User: The target is a Clan AA aspartic protease from the TACK group, possibly a single domain of it.

Target sequence: MVVAVRLKIKTADEKEITVPAIANTGFESDKPEIIIPREVARNLGLSPKKLSAEATIEEYRGAGGKKFKAYTLKSTAKAWVVTEDREVGPVDVVLTVVYGEKDVLLSDKAIDALNLVLLKPGAGIWKFFDEPPEKTRESIKP

Starting nanobody, numbered sequentially: QVQLVESGGGLVQAEGSLRLSCLVSGDIPGGYSIGWYRQAPGKQREFVARIGFIGRPKYADSVRGRFTISKDNSKKTLYLQMGSLQPEDTAVYYCRLKGNGVYWGQGTQVTVSS

In silico complex, binder last:
């Protein structure tokens, strides 16, 4: 079990999607950053041509030595965490498209900026920073 | 649970090279990042390099181009190849793993003589 939250992402071009996003992945970054898979990028209108023109491209080696490309957009996106009772954000985020990735991943800086507190990450228990100590929330199903 | 053991430190002349190793043992939960930090006498511990969850290497500006981080998953070992060493690289170098928690090794001393 991991902490997953419903995340709204809006690009500089005003394209928008709401998707499950996973926190507590050991994903460290310098700025709030969100990794998105290829299909989420497509739904945000981030075609291969657009990524080639508007992103910095890097190659990585993943598990088993397979190479993956990552496209880090030069523009800044906006993100919100959406629950039944609250919408927390917007937060400025860096979007990185990773073709080999299956999930939307929040970096440690994005978790902090969205005011998420991971109480029992293995049990999927979390809250917002400004909520009382006794308040708890459960991970959504991704 | 997770244990990190550094090795490969020592005394080296300026412009020289060293290769640090960090052996990882124990259960490693899920995704993690792993890297190197260093602490010179009287200074705060500072970031040197890391390999993130998806294998993305990242370097501090002060070491970019001189240091190379890599890992060998079959040996459960993280490496830091340090080249063009200068006296200001003198520090205790620590291996750090971050997943659901943060783990540190005991450190290995690197001393660069002028």
């Amino acid at each position: 079990m991991v902490v997953a939250v419903r995340l709204k992402i809006k690009t500089a071009d005003e394209k928008e999607i709401t998707v499950p996003a996973i926190a507590n992945t050991g994903f460290e970054s310098d700025k709030p950053e969100i990794i998105i898979p290829r299909e989420v990028a497509r739904n945000l209108g981030l075609s291969p041509k657009k990524l080639s023109a508007e992103a910095t491209i890097e190659e990585y080696r993943g598990a088993g030595g397979k190479k993956f490309k990552a496209y880090t957009l030069k523009s800044t996106a906006k993100a919100w965490v959406v629950t039944e009772d609250r919408e927390v954000g917007p937060v400025d985020v860096v979007l990185t498209v990773v073709y080999g990735e299956k999930d939307v991943l929040l970096s440690d800086k994005a978790i902090d900026a969205l005011n998420l507190v991971l109480l029992k990450p293995g049990a999927g228990i979390w809250k917002f920073f400004d909520e009382p100590p006794e308040k708890t929330r459960e991970s959504i199903k991704p | 649970q997770v244990q990190l053991v550094e090795s490969g430190g020592g005394l080296v002349q300026a412009e020289g090279s060293l290769r640090l190793s960090c052996l990882v043992s124990g259960d490693i939960p899920g995704g993690y990042s792993i890297g190197w930090y260093r602490q010179a006498p009287g200074k705060q511990r500072e970031f040197v390099a890391r390999i993130g969850f998806i294998g993305r290497p990242k370097y501090a500006d002060s070491v970019r181009g001189r240091f190379t981080i890599s890992k060998d998953n079959s040996k459960k070992t993280l490496y830091l190849q340090m080249g063009s060493l200068q006296p200001e690289d003198t520090a205790v170098y620590y291996c750090r793993l971050k997943g659901n928690g943060v783990y540190w090794g005991q450190g290995t001393q690197v001393t660069v003589s002028s």

Reply: Every structure here, and every gain, loss or lack of change, is a computed estimate rather than a measurement.

User: Binder Arg50, in CDR2, rests against target Glu28 and forms a salt bridge with it. What does R50K do?

Reply: It is expected to reduce affinity, and no reliable pose emerges. Lysine keeps the charge, so arginine's reach and broad guanidinium group probably matter.

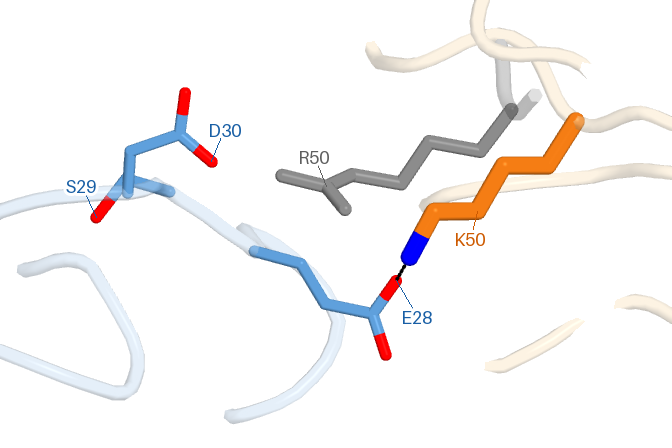
R50K near target Glu28, Ser29 and Asp30, with the old side chain gray, the new one orange and the target blue. Each close-up shows one of several predicted models, with close polar atoms joined by dashes; the text follows the consensus of the predictions, so the two can differ.

User: Binder Ser33, in CDR1, hydrogen-bonds to target Glu28. What about S33T?

Reply: This variant underperforms in silico, and its placement is uncertain. The hydroxyl survives, but the added methyl may crowd a tight spot.

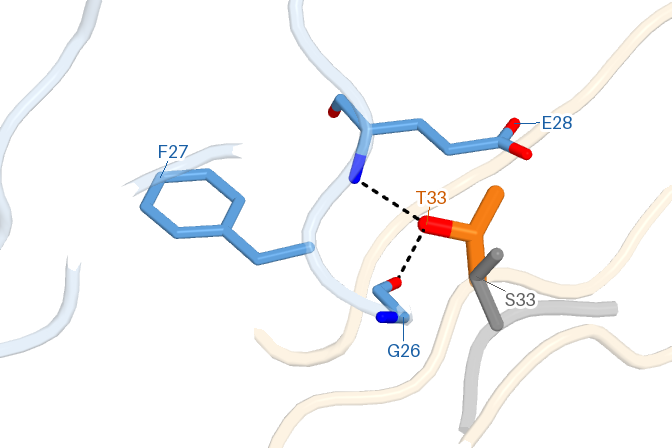
S33T beside target Gly26, Phe27 and Glu28.

User: R96N replaces a CDR3 arginine that also pairs with target Glu28.

Reply: That is computed to be unfavorable, with no dependable binding geometry. Short, neutral asparagine presumably cannot stand in for the salt bridge.

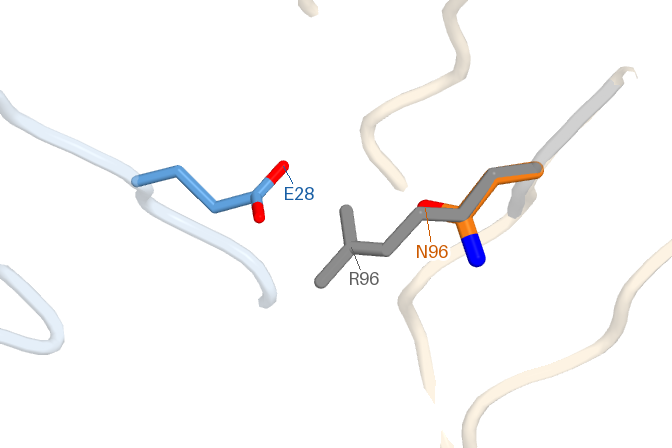
R96N overlaid on the baseline's pose, with target Glu28.

User: And Y32V+R96I? Besides changing Arg96, it replaces a CDR1 tyrosine that grazes target Gly26.

Reply: It is expected to be a weaker binder and cannot be placed with confidence. Losing the charge at 96 is a plausible cause, though the substitutions cannot be separated.

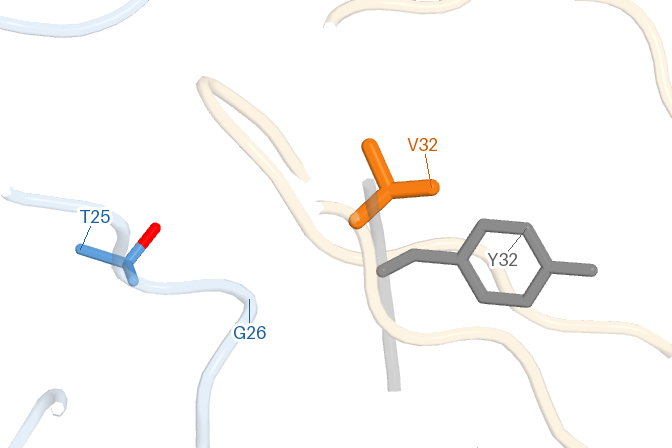
Y32V near target Thr25 and Gly26.

User: Binder Ile54, in CDR2, leans on target Ile35. How does I54L fare?

Reply: Predicted affinity is essentially unchanged, so the baseline stays. Leucine touches target Ile35 and Tyr60, and binder Arg56 gains a hydrogen bond to target Thr72. Either aliphatic shape seems to suit this hydrophobic patch.

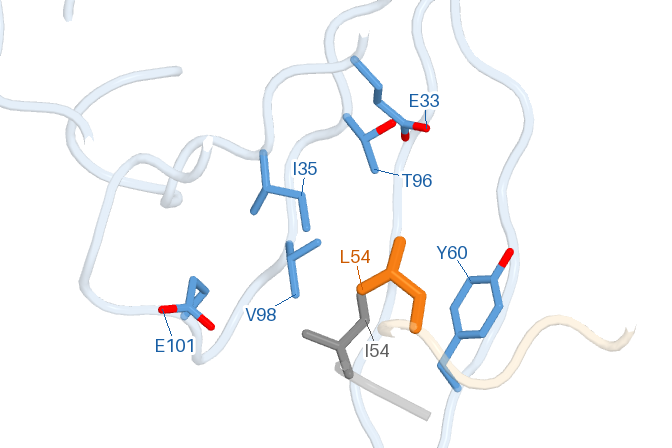
I54L among target residues including Ile35, Tyr60 and Val98.

User: Binder Lys98, in CDR3, lies against target Glu28 and pairs with target Asp108. What happens with K98S?

Reply: The substitution is computed to be unfavorable and leaves the pose in doubt. Serine gives up both length and positive charge, which probably suit these acidic neighbors.

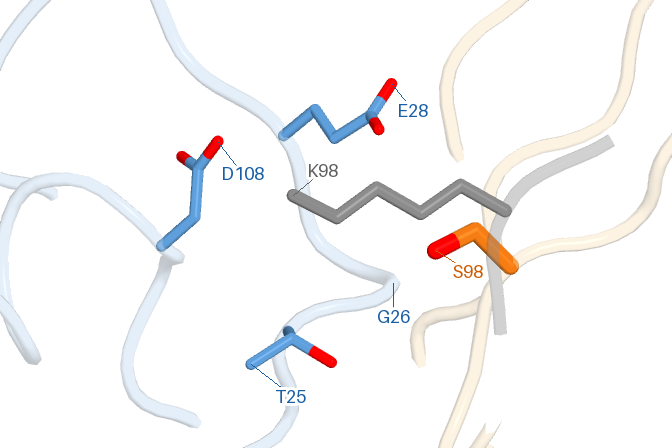
K98S with target Thr25, Gly26, Glu28 and Asp108.

User: Binder Gly31, in CDR1, only brushes target Gly26. What about G31I?

Reply: It is expected to enhance affinity greatly and becomes the baseline. Isoleucine nestles against target Asn24, Gly26, Phe27 and Leu105, probably filling space that glycine leaves empty. Binder Arg50 gains a salt bridge to target Asp30, and binder Gly99 a backbone hydrogen bond to target Gly26, although binder Lys98 loses target Asp108.

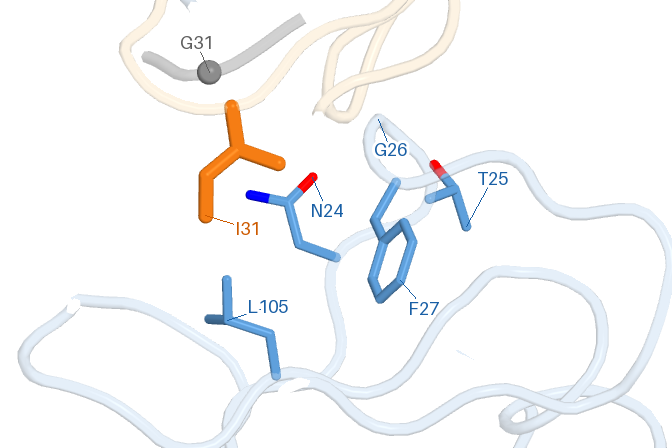
G31I with target Asn24, Thr25, Gly26, Phe27 and Leu105.

User: In this baseline, binder Ile54 contacts target Tyr60. How does I54F compare?

Reply: It underperforms badly in silico. The ring reaches target Phe27, Ile35, Tyr60, Ala70 and Val98, and binder Lys98 gains a salt bridge to target Glu28, but binder Ile31 loses target Phe27. The extra bulk may disturb neighboring packing, so more contact need not mean a better fit.

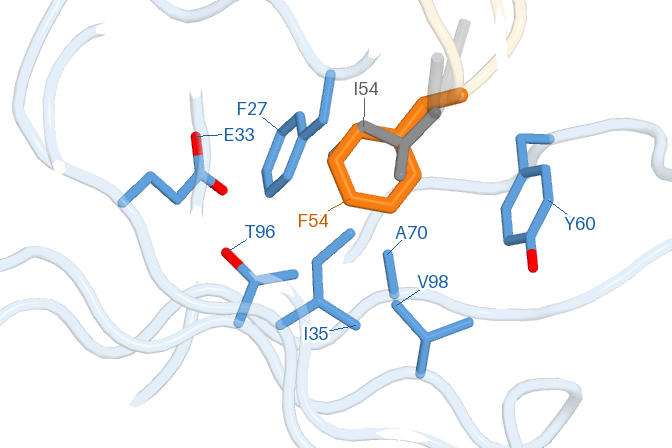
I54F amid target residues including Phe27, Ile35, Tyr60, Ala70 and Val98.

User: And I54Y, replacing the same isoleucine?

Reply: Tyrosine is expected to reduce affinity, though less severely. It meets target Ile35, Tyr60, Phe68 and Val98 and hydrogen-bonds to Glu101, while binder Lys98 again pairs with target Glu28. An aromatic ring seems to fit poorly here, with the hydroxyl perhaps offsetting some of the cost.

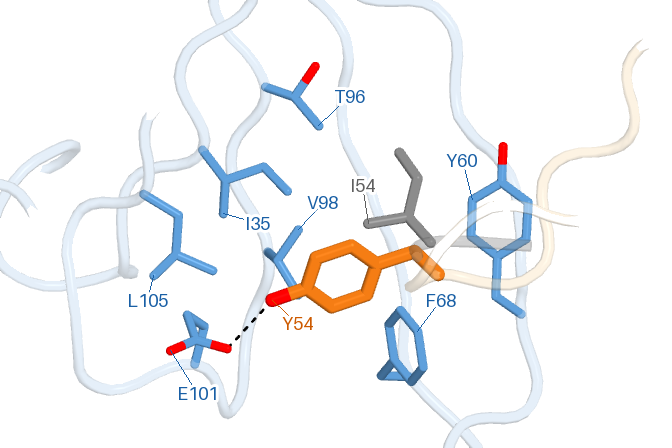
I54Y with target residues including Ile35, Tyr60, Phe68, Val98 and Glu101.

User: Binder Ser33 now bonds to target Glu28 and, through its backbone, Gly26, while binder Arg50 pairs with target Glu28 and Asp30. What does S33H+R50V do?

Reply: The pair is computed to be strongly unfavorable, without a trustworthy pose. Histidine may be too large, and valine cannot form salt bridges; either could be responsible.

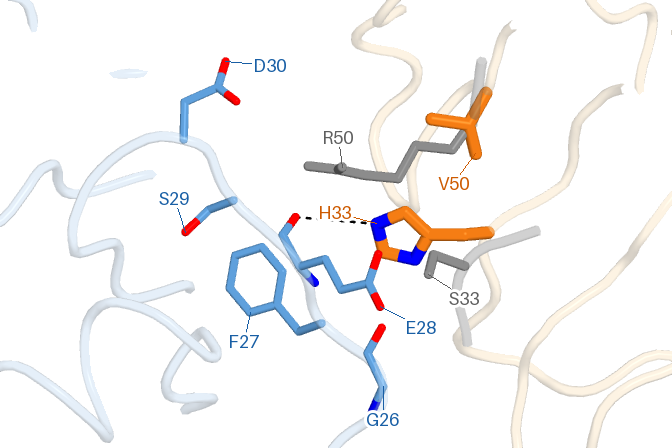
S33H+R50V by the target stretch from Gly26 to Asp30.

User: S33P+R56K changes that serine along with a CDR2 arginine that pairs with target Glu33 and Glu58.

Reply: This is expected to be a far weaker binder, and its position is unresolved. Proline lacks both a hydroxyl and a backbone NH, and lysine may span the glutamates less well. Their shares of the loss are unknown.

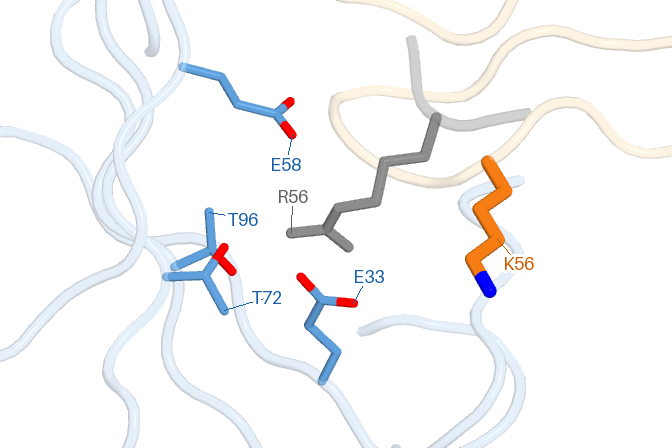
R56K with target Glu33, Glu58, Thr72 and Thr96.

User: Binder Arg96 still pairs with target Glu28. What does R96N do on the current baseline?

Reply: It is computed to be highly unfavorable, again with no credible pose. The added packing from Ile31 apparently cannot replace this salt bridge.

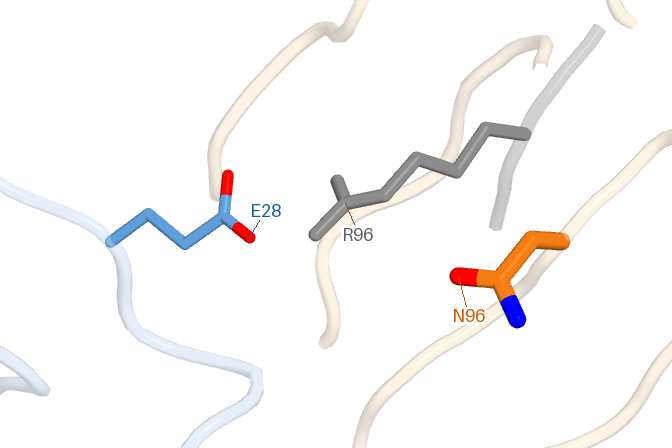
R96N next to target Glu28.

User: The backbone of binder Gly99, in CDR3, hydrogen-bonds to target Thr25 and Gly26. What about G99S?

Reply: It outperforms the baseline in silico and is carried forward. Those bonds persist, and binder Asn100 now lies against target Asn24. Serine may steady the loop by being less flexible than glycine.

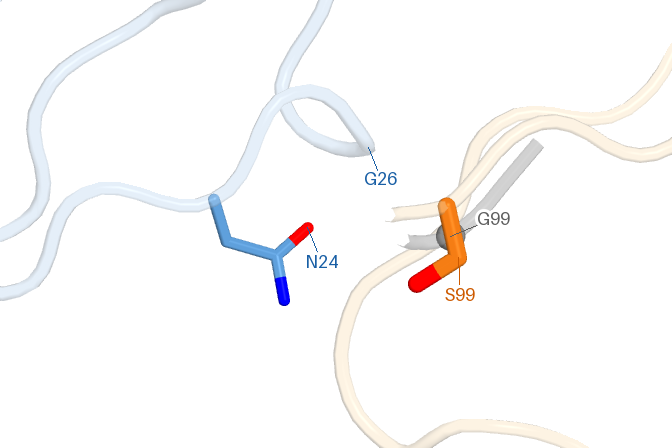
G99S near target Asn24 and Gly26.

User: S33N+G55N replaces the serine bonded to target Gly26 and Glu28, plus a CDR2 glycine that skims target Tyr60.

Reply: The combination is expected to reduce affinity sharply. Binder Asn33 bonds to target Gly26 and touches Glu28, but no longer hydrogen-bonds to that glutamate. Binder Asn55 rests on target Tyr60, and binder Phe53 loses target Phe27. The missing Glu28 bond may contribute, though neither substitution is isolated.

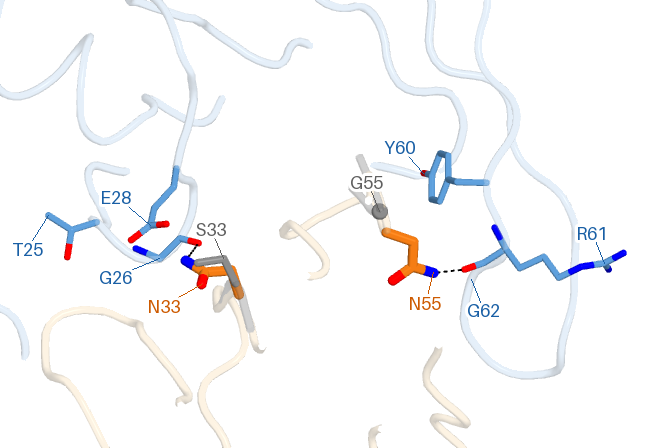
S33N+G55N with target residues including Gly26, Glu28 and Tyr60.

User: Binder Phe53, in CDR2, sits against target Phe27, Ile35 and Leu105, while Val102, in CDR3, has no lasting target contact. How does F53Y+V102E fare?

Reply: It is expected to be a stronger binder and becomes the baseline. Tyr53 keeps the packing and adds a hydrogen bond to target Glu101, and binder Ile54 gains target Phe68. Binder Glu102 makes no stable contact. The new hydroxyl is an attractive explanation, but a contribution from Glu102 cannot be excluded.

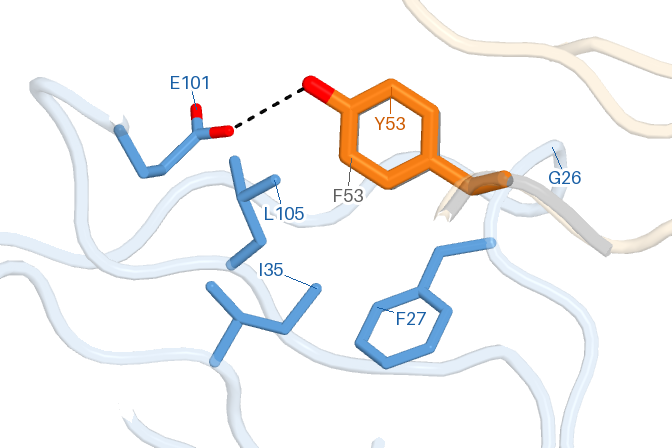
F53Y with target Gly26, Phe27, Ile35, Glu101 and Leu105.

User: Binder Asn100, in CDR3, touches target Asn24 and Pro121 and hydrogen-bonds to Asn24 and Thr25. What does N100D do?

Reply: It is computed to be about neutral and is not kept. Aspartate bonds to target Asn24 and touches Pro121, but the Thr25 bond disappears, as does binder Ile54's contact with target Phe68. Its similar shape may explain the tolerance.

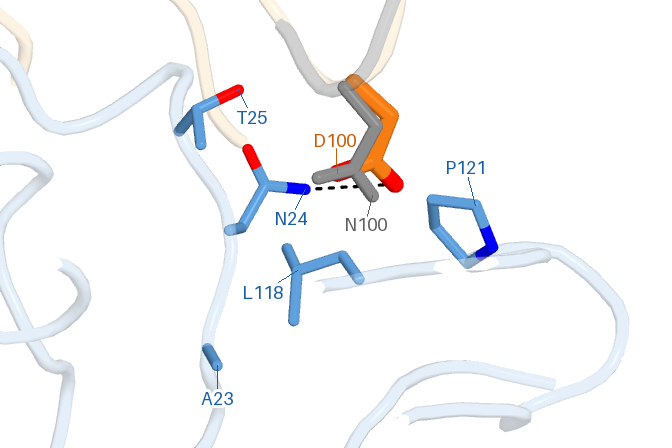
N100D near target residues including Asn24, Thr25 and Pro121.

User: Binder Pro57, in CDR2, has no persistent contact with the target. What about P57L?

Reply: It is computed to be favorable and joins the baseline. Leucine makes no steady contact either. Binder Lys58 loses packing against target Asp30, and binder Asn73 loses target Gly62 and Ala63. The contacts do not explain the gain; a change in loop conformation is one possibility.

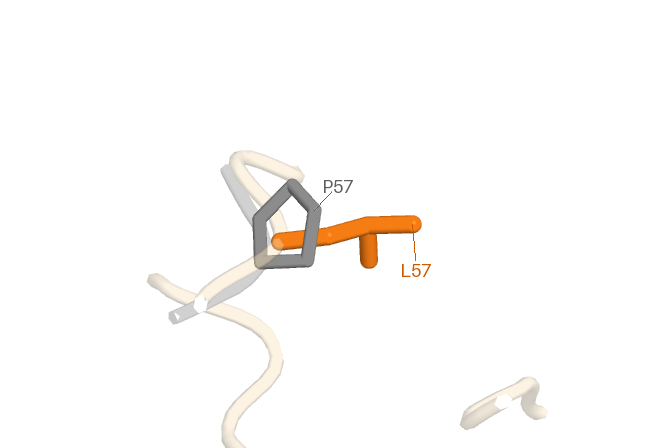
P57L, with no target residue close enough to be drawn.

User: Binder Tyr32 makes only glancing contact with target Gly26. And Y32F?

Reply: It performs about the same in silico, so tyrosine stays. Phenylalanine grazes Gly26 just as lightly, suggesting that the hydroxyl adds little.

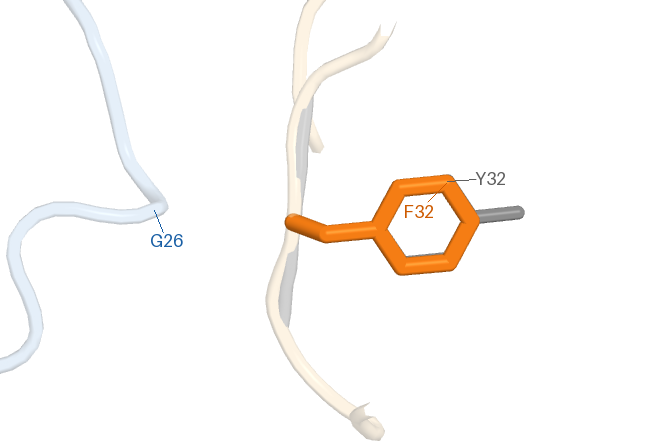
Y32F beside target Gly26.

User: Which design comes out best?

Reply: The one carrying G31I+F53Y+P57L+G99S+V102E. It has a confidently modelled interface and is expected to be a much stronger binder than the starting nanobody.

Final sequence: QVQLVESGGGLVQAEGSLRLSCLVSGDIPGIYSIGWYRQAPGKQREFVARIGYIGRLKYADSVRGRFTISKDNSKKTLYLQMGSLQPEDTAVYYCRLKSNGEYWGQGTQVTVSS

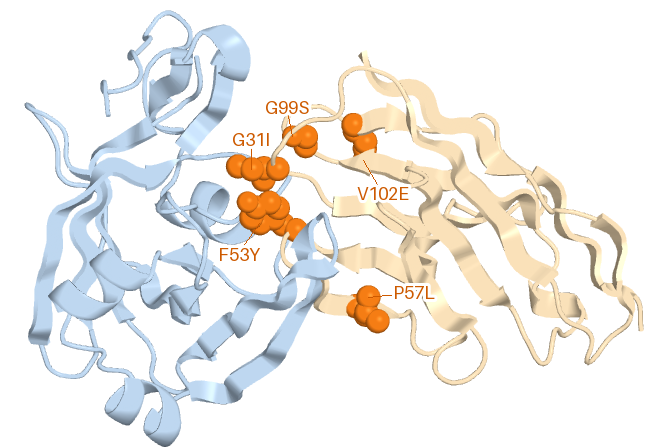
The final complex, with the target pale blue, the binder pale orange and side chains that differ from the start as orange spheres.

User: What does this target want from a binder?

Reply: The predictions favor surrounding target Glu28 with arginines at binder positions 50 and 96, a long, positive lysine at 98 and a small serine hydroxyl at 33. In the final model, binder Arg56 also pairs with target Glu33 and Glu58, and binder Lys58 with target Asp30.

Beside this charged core, they favor hydrophobic packing: isoleucine at binder position 31 against target Asn24, Gly26 and Leu105, an aromatic residue at 53 against Phe27, Ile35 and Leu105, and an aliphatic one at 54 near Tyr60. Tyrosine at 53 also reaches target Glu101, though its benefit is seen only alongside V102E. Binder Ser99 and Asn100 hydrogen-bond along target Asn24 and Thr25, and leucine is preferred to proline at 57 for unclear reasons.

The predictions argue against enlarging binder Ser33, putting an aromatic ring at 54, removing the charge at 96 or 98, or replacing Arg50, even with lysine.